Mutations in a minibinder against a DUF2383 domain-containing protein

The target was a DUF2383 domain-containing protein from Flavobacteriaceae, and the sequence used may represent a single domain of it.

Target sequence: MKSLEKILSKLNNLLIMNYEIEKVYLEAQDLAADDNLKAFFRERSFERNEFGRQLRAEIVKLEGKPKQLNVSSSDFDRIWMNFRDLIISNNETDLMEEIYSLKKFNIEKYNELLRQINLPLSTCKLLIKQQDSIYNHMNAMKREEEFVL

Starting design, a minibinder of 94 residues: SVEDAEDMIRYKFGQGVRIIVSNHDKMTPEEVKKAVREKKELAKSILEYKKEEIPELTKEIAKEIFEKYFKKFLKLLKKKLPKKYRKAIEEGAN

This is the structural model for those sequences.
């Protein structure tokens, strides 16, 4: 007898997480000196902005209230400081590993919601599409020779 | 609707293929077996839930939907994964 409230709560958590990731990529874009790295982060931030917009629309469609994206969490600060240090030190290998780890953690949050048996079809389709996009980029990074800097 | 239930099952098994194929090189055969079984049981649970909501989704129709997409799921995993996982896939399916 699970309620739609649990699904909406988890969707809002995903919304916040995507916004935090978008912010990390935007700050990384500003900090990076290399134009290819800047373009990489800019494209990733656009993707996350679109994910957030889609999640907000889905929450509204389900008659929920999207949470405010006014985030000042210690998790965001810790993630950003790790990225910042790696960009400043020009440690591209560890930076790519940190990005990979973040995507893996993010995918697991999608999996937690996708395990709900009462998930509406439209929500399921959206989450799978976003998760697939994340996986496709992870697979490209894993083939890795594409990160020649 | 019955069509919506079928779509849900199709999407869930498709997602299962992509997850397992993407992660297999970091998974033991036992982990692959468990993942296959988890996806199997999730699909069954979703159909049981949907049968309560959708009168037209009879037991026989639900069984047909499950078997159709579970068969495709197993076929794609066997095709896309290295042969060392073949036994694990079959054991997870049982």
């Amino acid at each position: 007898m699970k309620s739609l409230e649990k699904i909406l709560s988890k969707l809002n958590n995903l919304l916040i997480m995507n916004y935090e990731i978008e912010k990390v990529y935007l700050e990384a874009q500003d900090l990076a000196a290399d134009d290819n790295l800047k373009a990489f982060f800019r494209e990733r931030s656009f993707e996350r902005n679109e994910f957030g917009r889609q999640l907000r629309a889905e929450i509204v469609k389900l008659e929920g209230k999207p949470k405010q994206l006014n985030v000042s969490s210690s998790d965001f600060d810790r993630i950003w400081m790790n990225f910042r240090d790696l960009i400043i030190s020009n440690n591209e290998t560890d930076l790519m590993e940190e990005i990979y780890s973040l995507k893996k953690f993010n995918i697991e949050k999608y999996n937690e919601l996708l395990r709900q048996i009462n998930l509406p079809l439209s929500t399921c389709k959206l989450l799978i599409k976003q998760q697939d996009s994340i996986y496709n980029h992870m697979n490209a990074m894993k083939r890795e020779e594409e990160f020649v800097l | 609707s019955v069509e919506d239930a079928e779509d849900m099952i199709r999407y869930k098994f498709g997602q299962g293929v992509r997850i397992i194929v993407s992660n297999h090189d970091k998974m033991t055969p036992e982990e692959v077996k468990k993942a296959v079984r988890e996806k199997k049981e999730l699909a069954k649970s979703i159909l049981e839930y949907k049968k309560e909501e959708i009168p037209e989704l009879t037991k026989e129709i639900a069984k047909e939907i499950f078997e159709k997409y579970f068969k495709k799921f197993l076929k794609l995993l066997k095709k896309k994964l290295p042969k060392k996982y073949r036994k694990a896939i079959e054991e997870g399916a049982n």

The site was a mostly helical surface of the target. Toward one end lay L114, R115, L121, C124 and a loop carrying I117 and N118. From there it ran past I128, Q131 and D132 to Y135 and K142. The binder laid its first helix along this surface, with the following loop near target K142 and its second helix beside target R115, I117 and N118. All structures and outcomes here were computed, and none was measured in a laboratory.

Step 1. The mutation D7→W, in the binder's first helix, ranked far worse than the starting design. Aspartate had rested against target L121, whereas the tryptophan variant could not be placed on the target with confidence. The large ring may have been hard to accommodate, but there were no reliable new contacts to confirm this.

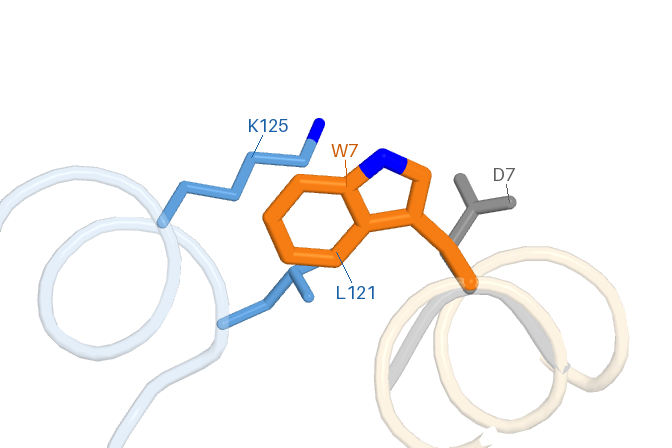
D7→W overlaid on the earlier pose beside target L121 and K125, with the old side chain in gray, the new one in orange and target residues in blue. Only one of the repeated predictions is pictured each time, with dashes for its possible hydrogen bonds; a bond that most other predictions lack is treated as absent in the text.

Step 2. With D4→L, a turn earlier in the same helix, predicted binding was far weaker. Binder D4 had also touched target L121, and again the variant had no dependable pose. Leucine might seem a natural partner for another leucine, so the old contact did not explain the loss.

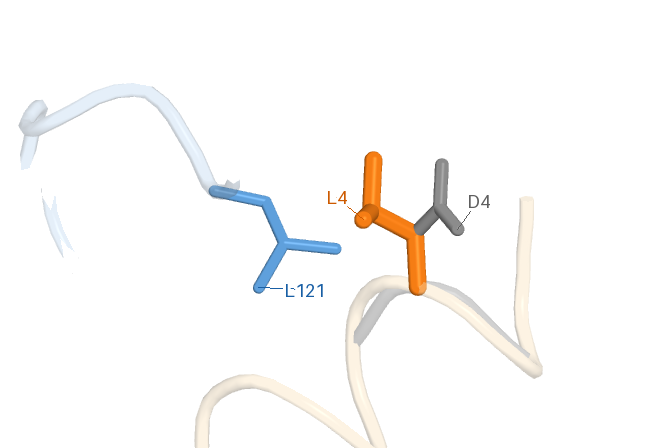
D4→L overlaid on the earlier pose, next to target L121.

Step 3. K12→W, also in the first helix, was strongly disfavored by the calculation. The lysine had lain against target C124 and formed a hydrogen bond to the backbone of target L114. With tryptophan, the position of the binder became uncertain. A rigid, bulky ring probably could not follow the path by which the slender lysine reached that backbone.

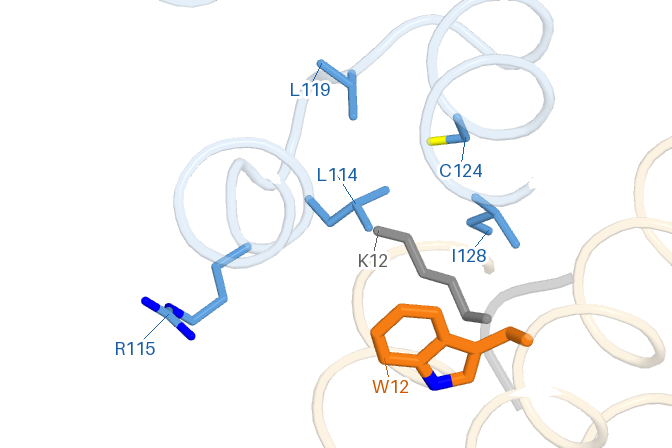
K12→W among target L114, R115, L119, C124 and I128.

Step 4. K26→M, in the loop after the binder's first helix, ranked about level with the starting design, which remained the best design so far. Lysine had only grazed target Y100 and K104, and methionine grazed Y100 alone. Simply removing a positive charge near target K104 seemed to achieve little.

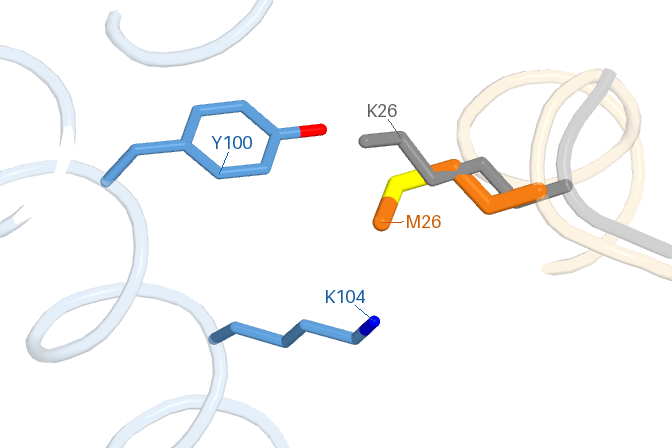
K26→M near target Y100 and K104.

Step 5. K26→E, at the same loop position, scored far above the starting design and became the best design so far. Where lysine had made only glancing contact, glutamate formed a salt bridge with target K104. Elsewhere, binder R18 gained hydrogen bonds to target N136 and the backbone of D132. Since neutral methionine had made no difference, the benefit likely came from giving K104 an oppositely charged partner.

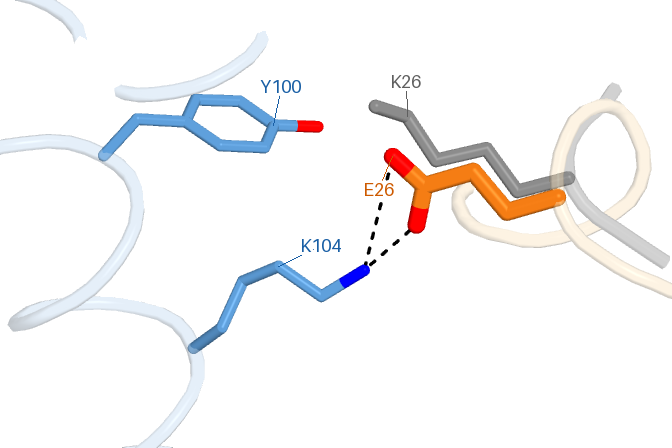
K26→E near target Y100 and K104.

Step 6. I19→E, in the first helix, increased predicted affinity and was carried forward alongside E26. Isoleucine had leaned on target Y135, while glutamate only brushed Y135 and N111. Two hydrogen bonds appeared farther along, one from the backbone of binder S22 to target K142 and one from binder E26 to target Y100. The local contacts did not explain the gain, which may have reflected a small shift in how the binder sat.

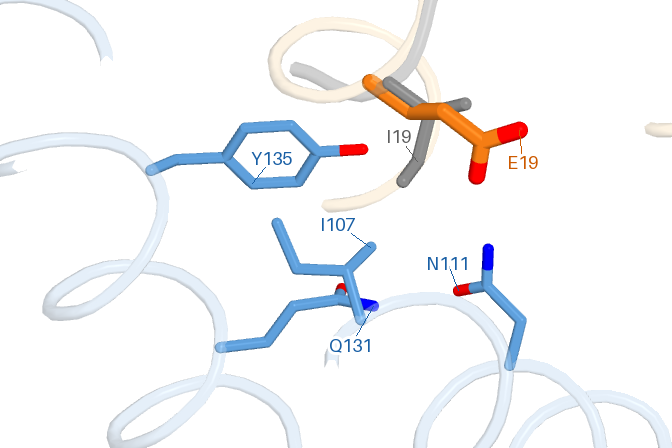
I19→E with target I107, N111, Q131 and Y135.

Step 7. L42→A, in the binder's second helix, scored far below the best design so far. Leucine had pressed against target R115, but alanine kept no consistent contact with the target. Binder Y11 also lost its contact with target I128, and binder I46 with target I117. These wider losses suggested that the leucine's bulk helped to seat both helices.

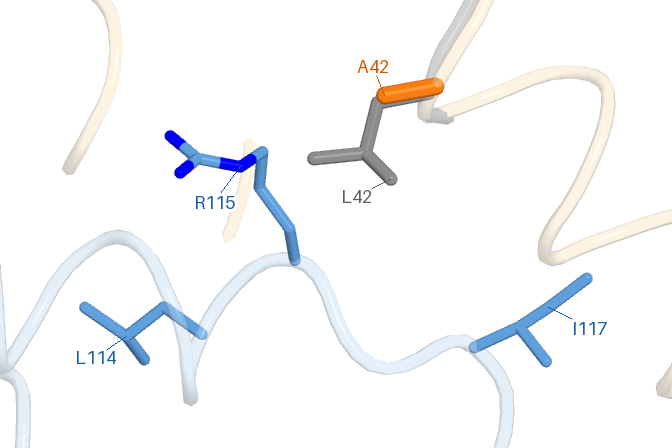
L42→A beside target L114, R115 and I117.

Step 8. The calculation favored N23→L, near the end of the first helix, and it joined E19 and E26 in the best design so far. Asparagine's hydrogen bond to target Y135 gave way to nonpolar contact with the same residue, whose aromatic ring suits a leucine. Binder E19 now also settled against Y135, and binder E26 added packing with target Y100 and a salt bridge with K142. The benefit may have come from these neighbors as much as from the leucine's own contact.

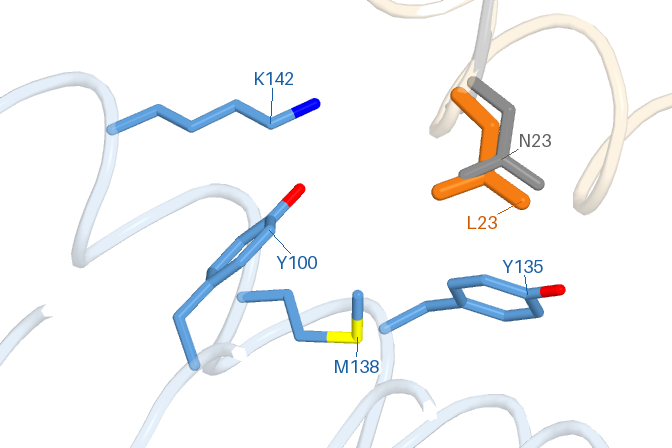
N23→L with target Y100, Y135, M138 and K142.

Step 9. S22→T, one residue earlier, left predicted binding essentially unchanged and was not kept. Threonine preserved the contact with target Y135 and the backbone hydrogen bond to K142. Serine's hydrogen bond to target N139 disappeared, as did the packing of binder L23 against Y135, so neither appeared indispensable.

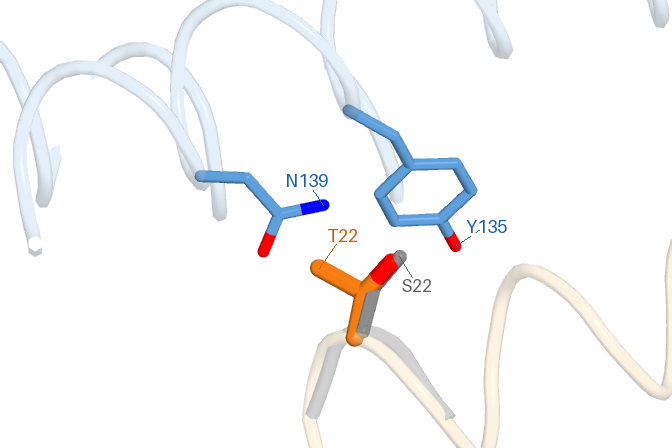
S22→T beside target Y135 and N139.

Step 10. With M8→E, in the first helix, predicted affinity decreased. Methionine had nestled against target L121 and C124, whereas glutamate merely skimmed those residues, I117 and L119. Binder K12 gained a contact with target L114, but this did not compensate. A carboxylate is costly to remove from water and was probably a poor match for this nonpolar patch.

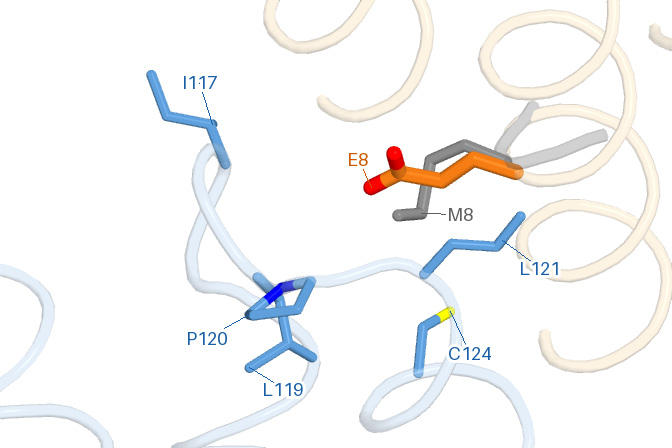
M8→E among target I117, L119, P120, L121 and C124.

Step 11. E26→R, in the binder's loop, ranked worse, so glutamate stayed. Arginine still lay against target Y100 and found a salt bridge with target E97, but it gave up the hydrogen bond to Y100 and the salt bridges with K104 and K142. Together with the lysine and methionine variants, this suggested that an acid best matched the nearby target lysines.

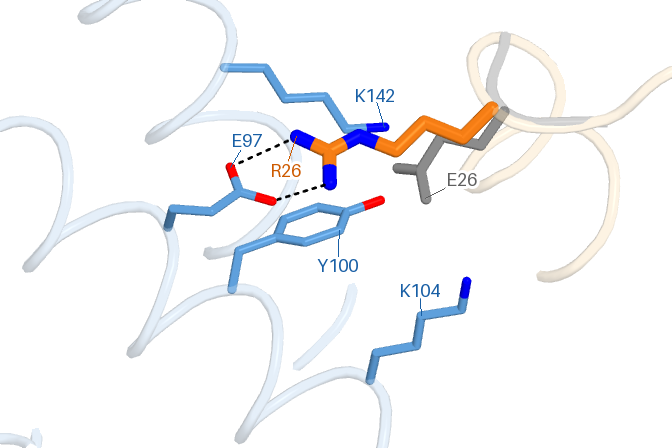
E26→R with target E97, Y100, K104 and K142.

Step 12. Q15→T, midway along the binding face of the first helix, made predicted binding much weaker. Glutamine had touched target L114 and I128 and hydrogen-bonded to Q131, while threonine retained only I128. Binder K12 lost its packing with target C124, and binder R18 with target D132, although binder Y11 gained contact with target L121. The short, branched side chain apparently lacked the reach to span this part of the site.

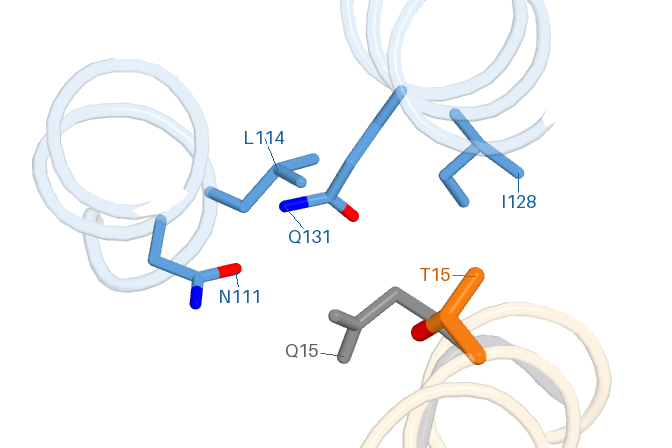
Q15→T among target N111, L114, I128 and Q131.

Step 13. Y11→L, in the first helix, scored on a par with the best design so far and was not adopted. Tyrosine had rested on target K125 and I128, and leucine rested on C124 and K125. Either side chain seemed to supply enough nonpolar surface.

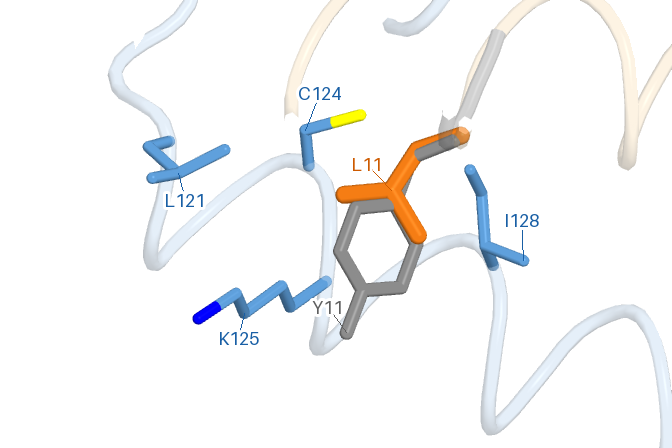
Y11→L with target L121, C124, K125 and I128.

Step 14. The calculation neither favored nor disfavored K12→R, and lysine was retained in the first helix. Arginine preserved the hydrogen bond to the backbone of target L114 and the contact with C124, adding packing with L114 and a hydrogen bond to the backbone of Q116. Set beside the tryptophan result, this pointed to a preference for a long, flexible, positively charged donor, with no evident reward for the extra contacts.

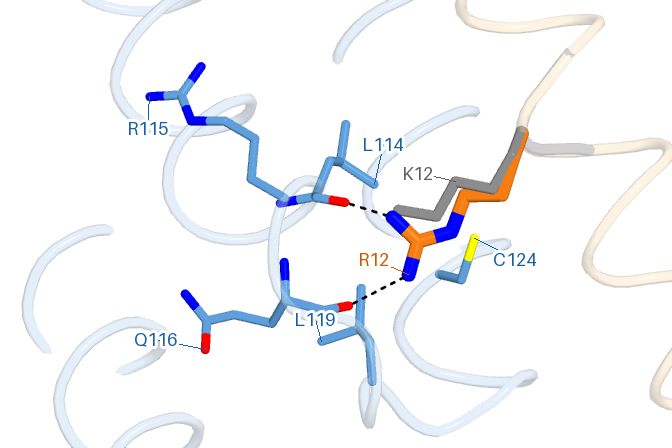
K12→R among target L114, R115, Q116, L119 and C124.

Step 15. R18→K, also in the first helix, ranked about the same, and arginine stayed. Lysine kept the packing with target D132 and Y135 and the hydrogen bond to N136. It lacked arginine's salt bridge with D132 and hydrogen bond to that residue's backbone, which implied that these added little.

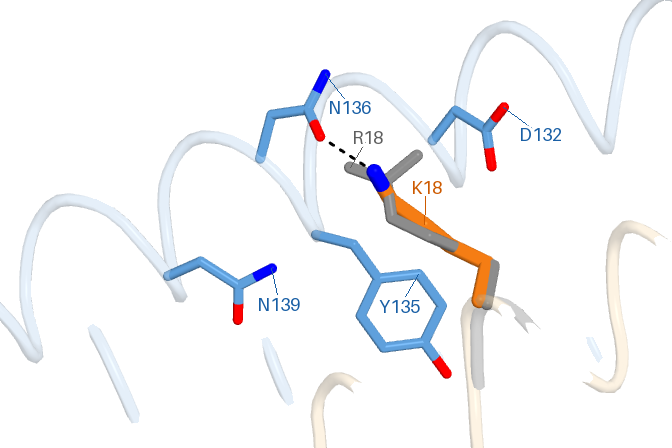
R18→K beside target D132, Y135, N136 and N139.

The best design overall was the one from step 8, carrying I19→E, N23→L and K26→E. It ranked far better than the starting design, and its interface was predicted with confidence.

Final sequence: SVEDAEDMIRYKFGQGVREIVSLHDEMTPEEVKKAVREKKELAKSILEYKKEEIPELTKEIAKEIFEKYFKKFLKLLKKKLPKKYRKAIEEGAN

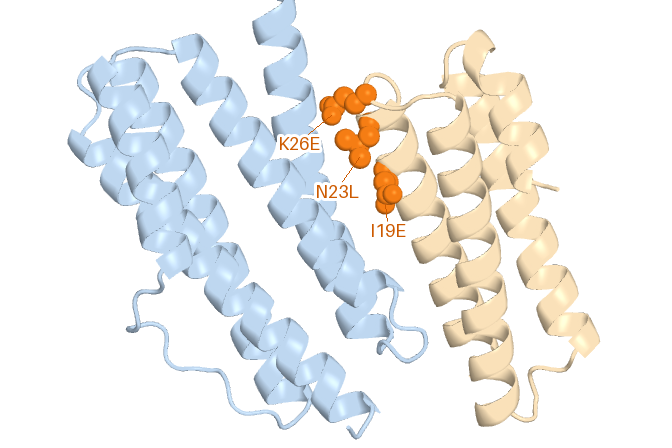
The whole final complex, with the target in pale blue, the binder in pale orange and the side chains of I19→E, N23→L and K26→E as orange spheres.

Against this target, the predictions favored a first helix whose side chains matched each stretch of the site. That meant nonpolar M8 against target L121 and C124, lysine or arginine at binder position 12 to reach the backbone of target L114, and the long, polar Q15 to span target L114, I128 and Q131. Near target Y135 they favored binder E19 and L23. An acid at loop position 26, facing target K104 and K142, gave the largest predicted gain, and the second helix did best with the bulk of L42 against target R115. There was some freedom at binder positions 11 (tyrosine or leucine), 18 (arginine or lysine) and 22 (serine or threonine).

The predictions argued against replacing binder D4 with leucine, placing tryptophan at 7 or 12, putting an acid at 8 or a base at 26, and shortening the side chain at 15 or 42.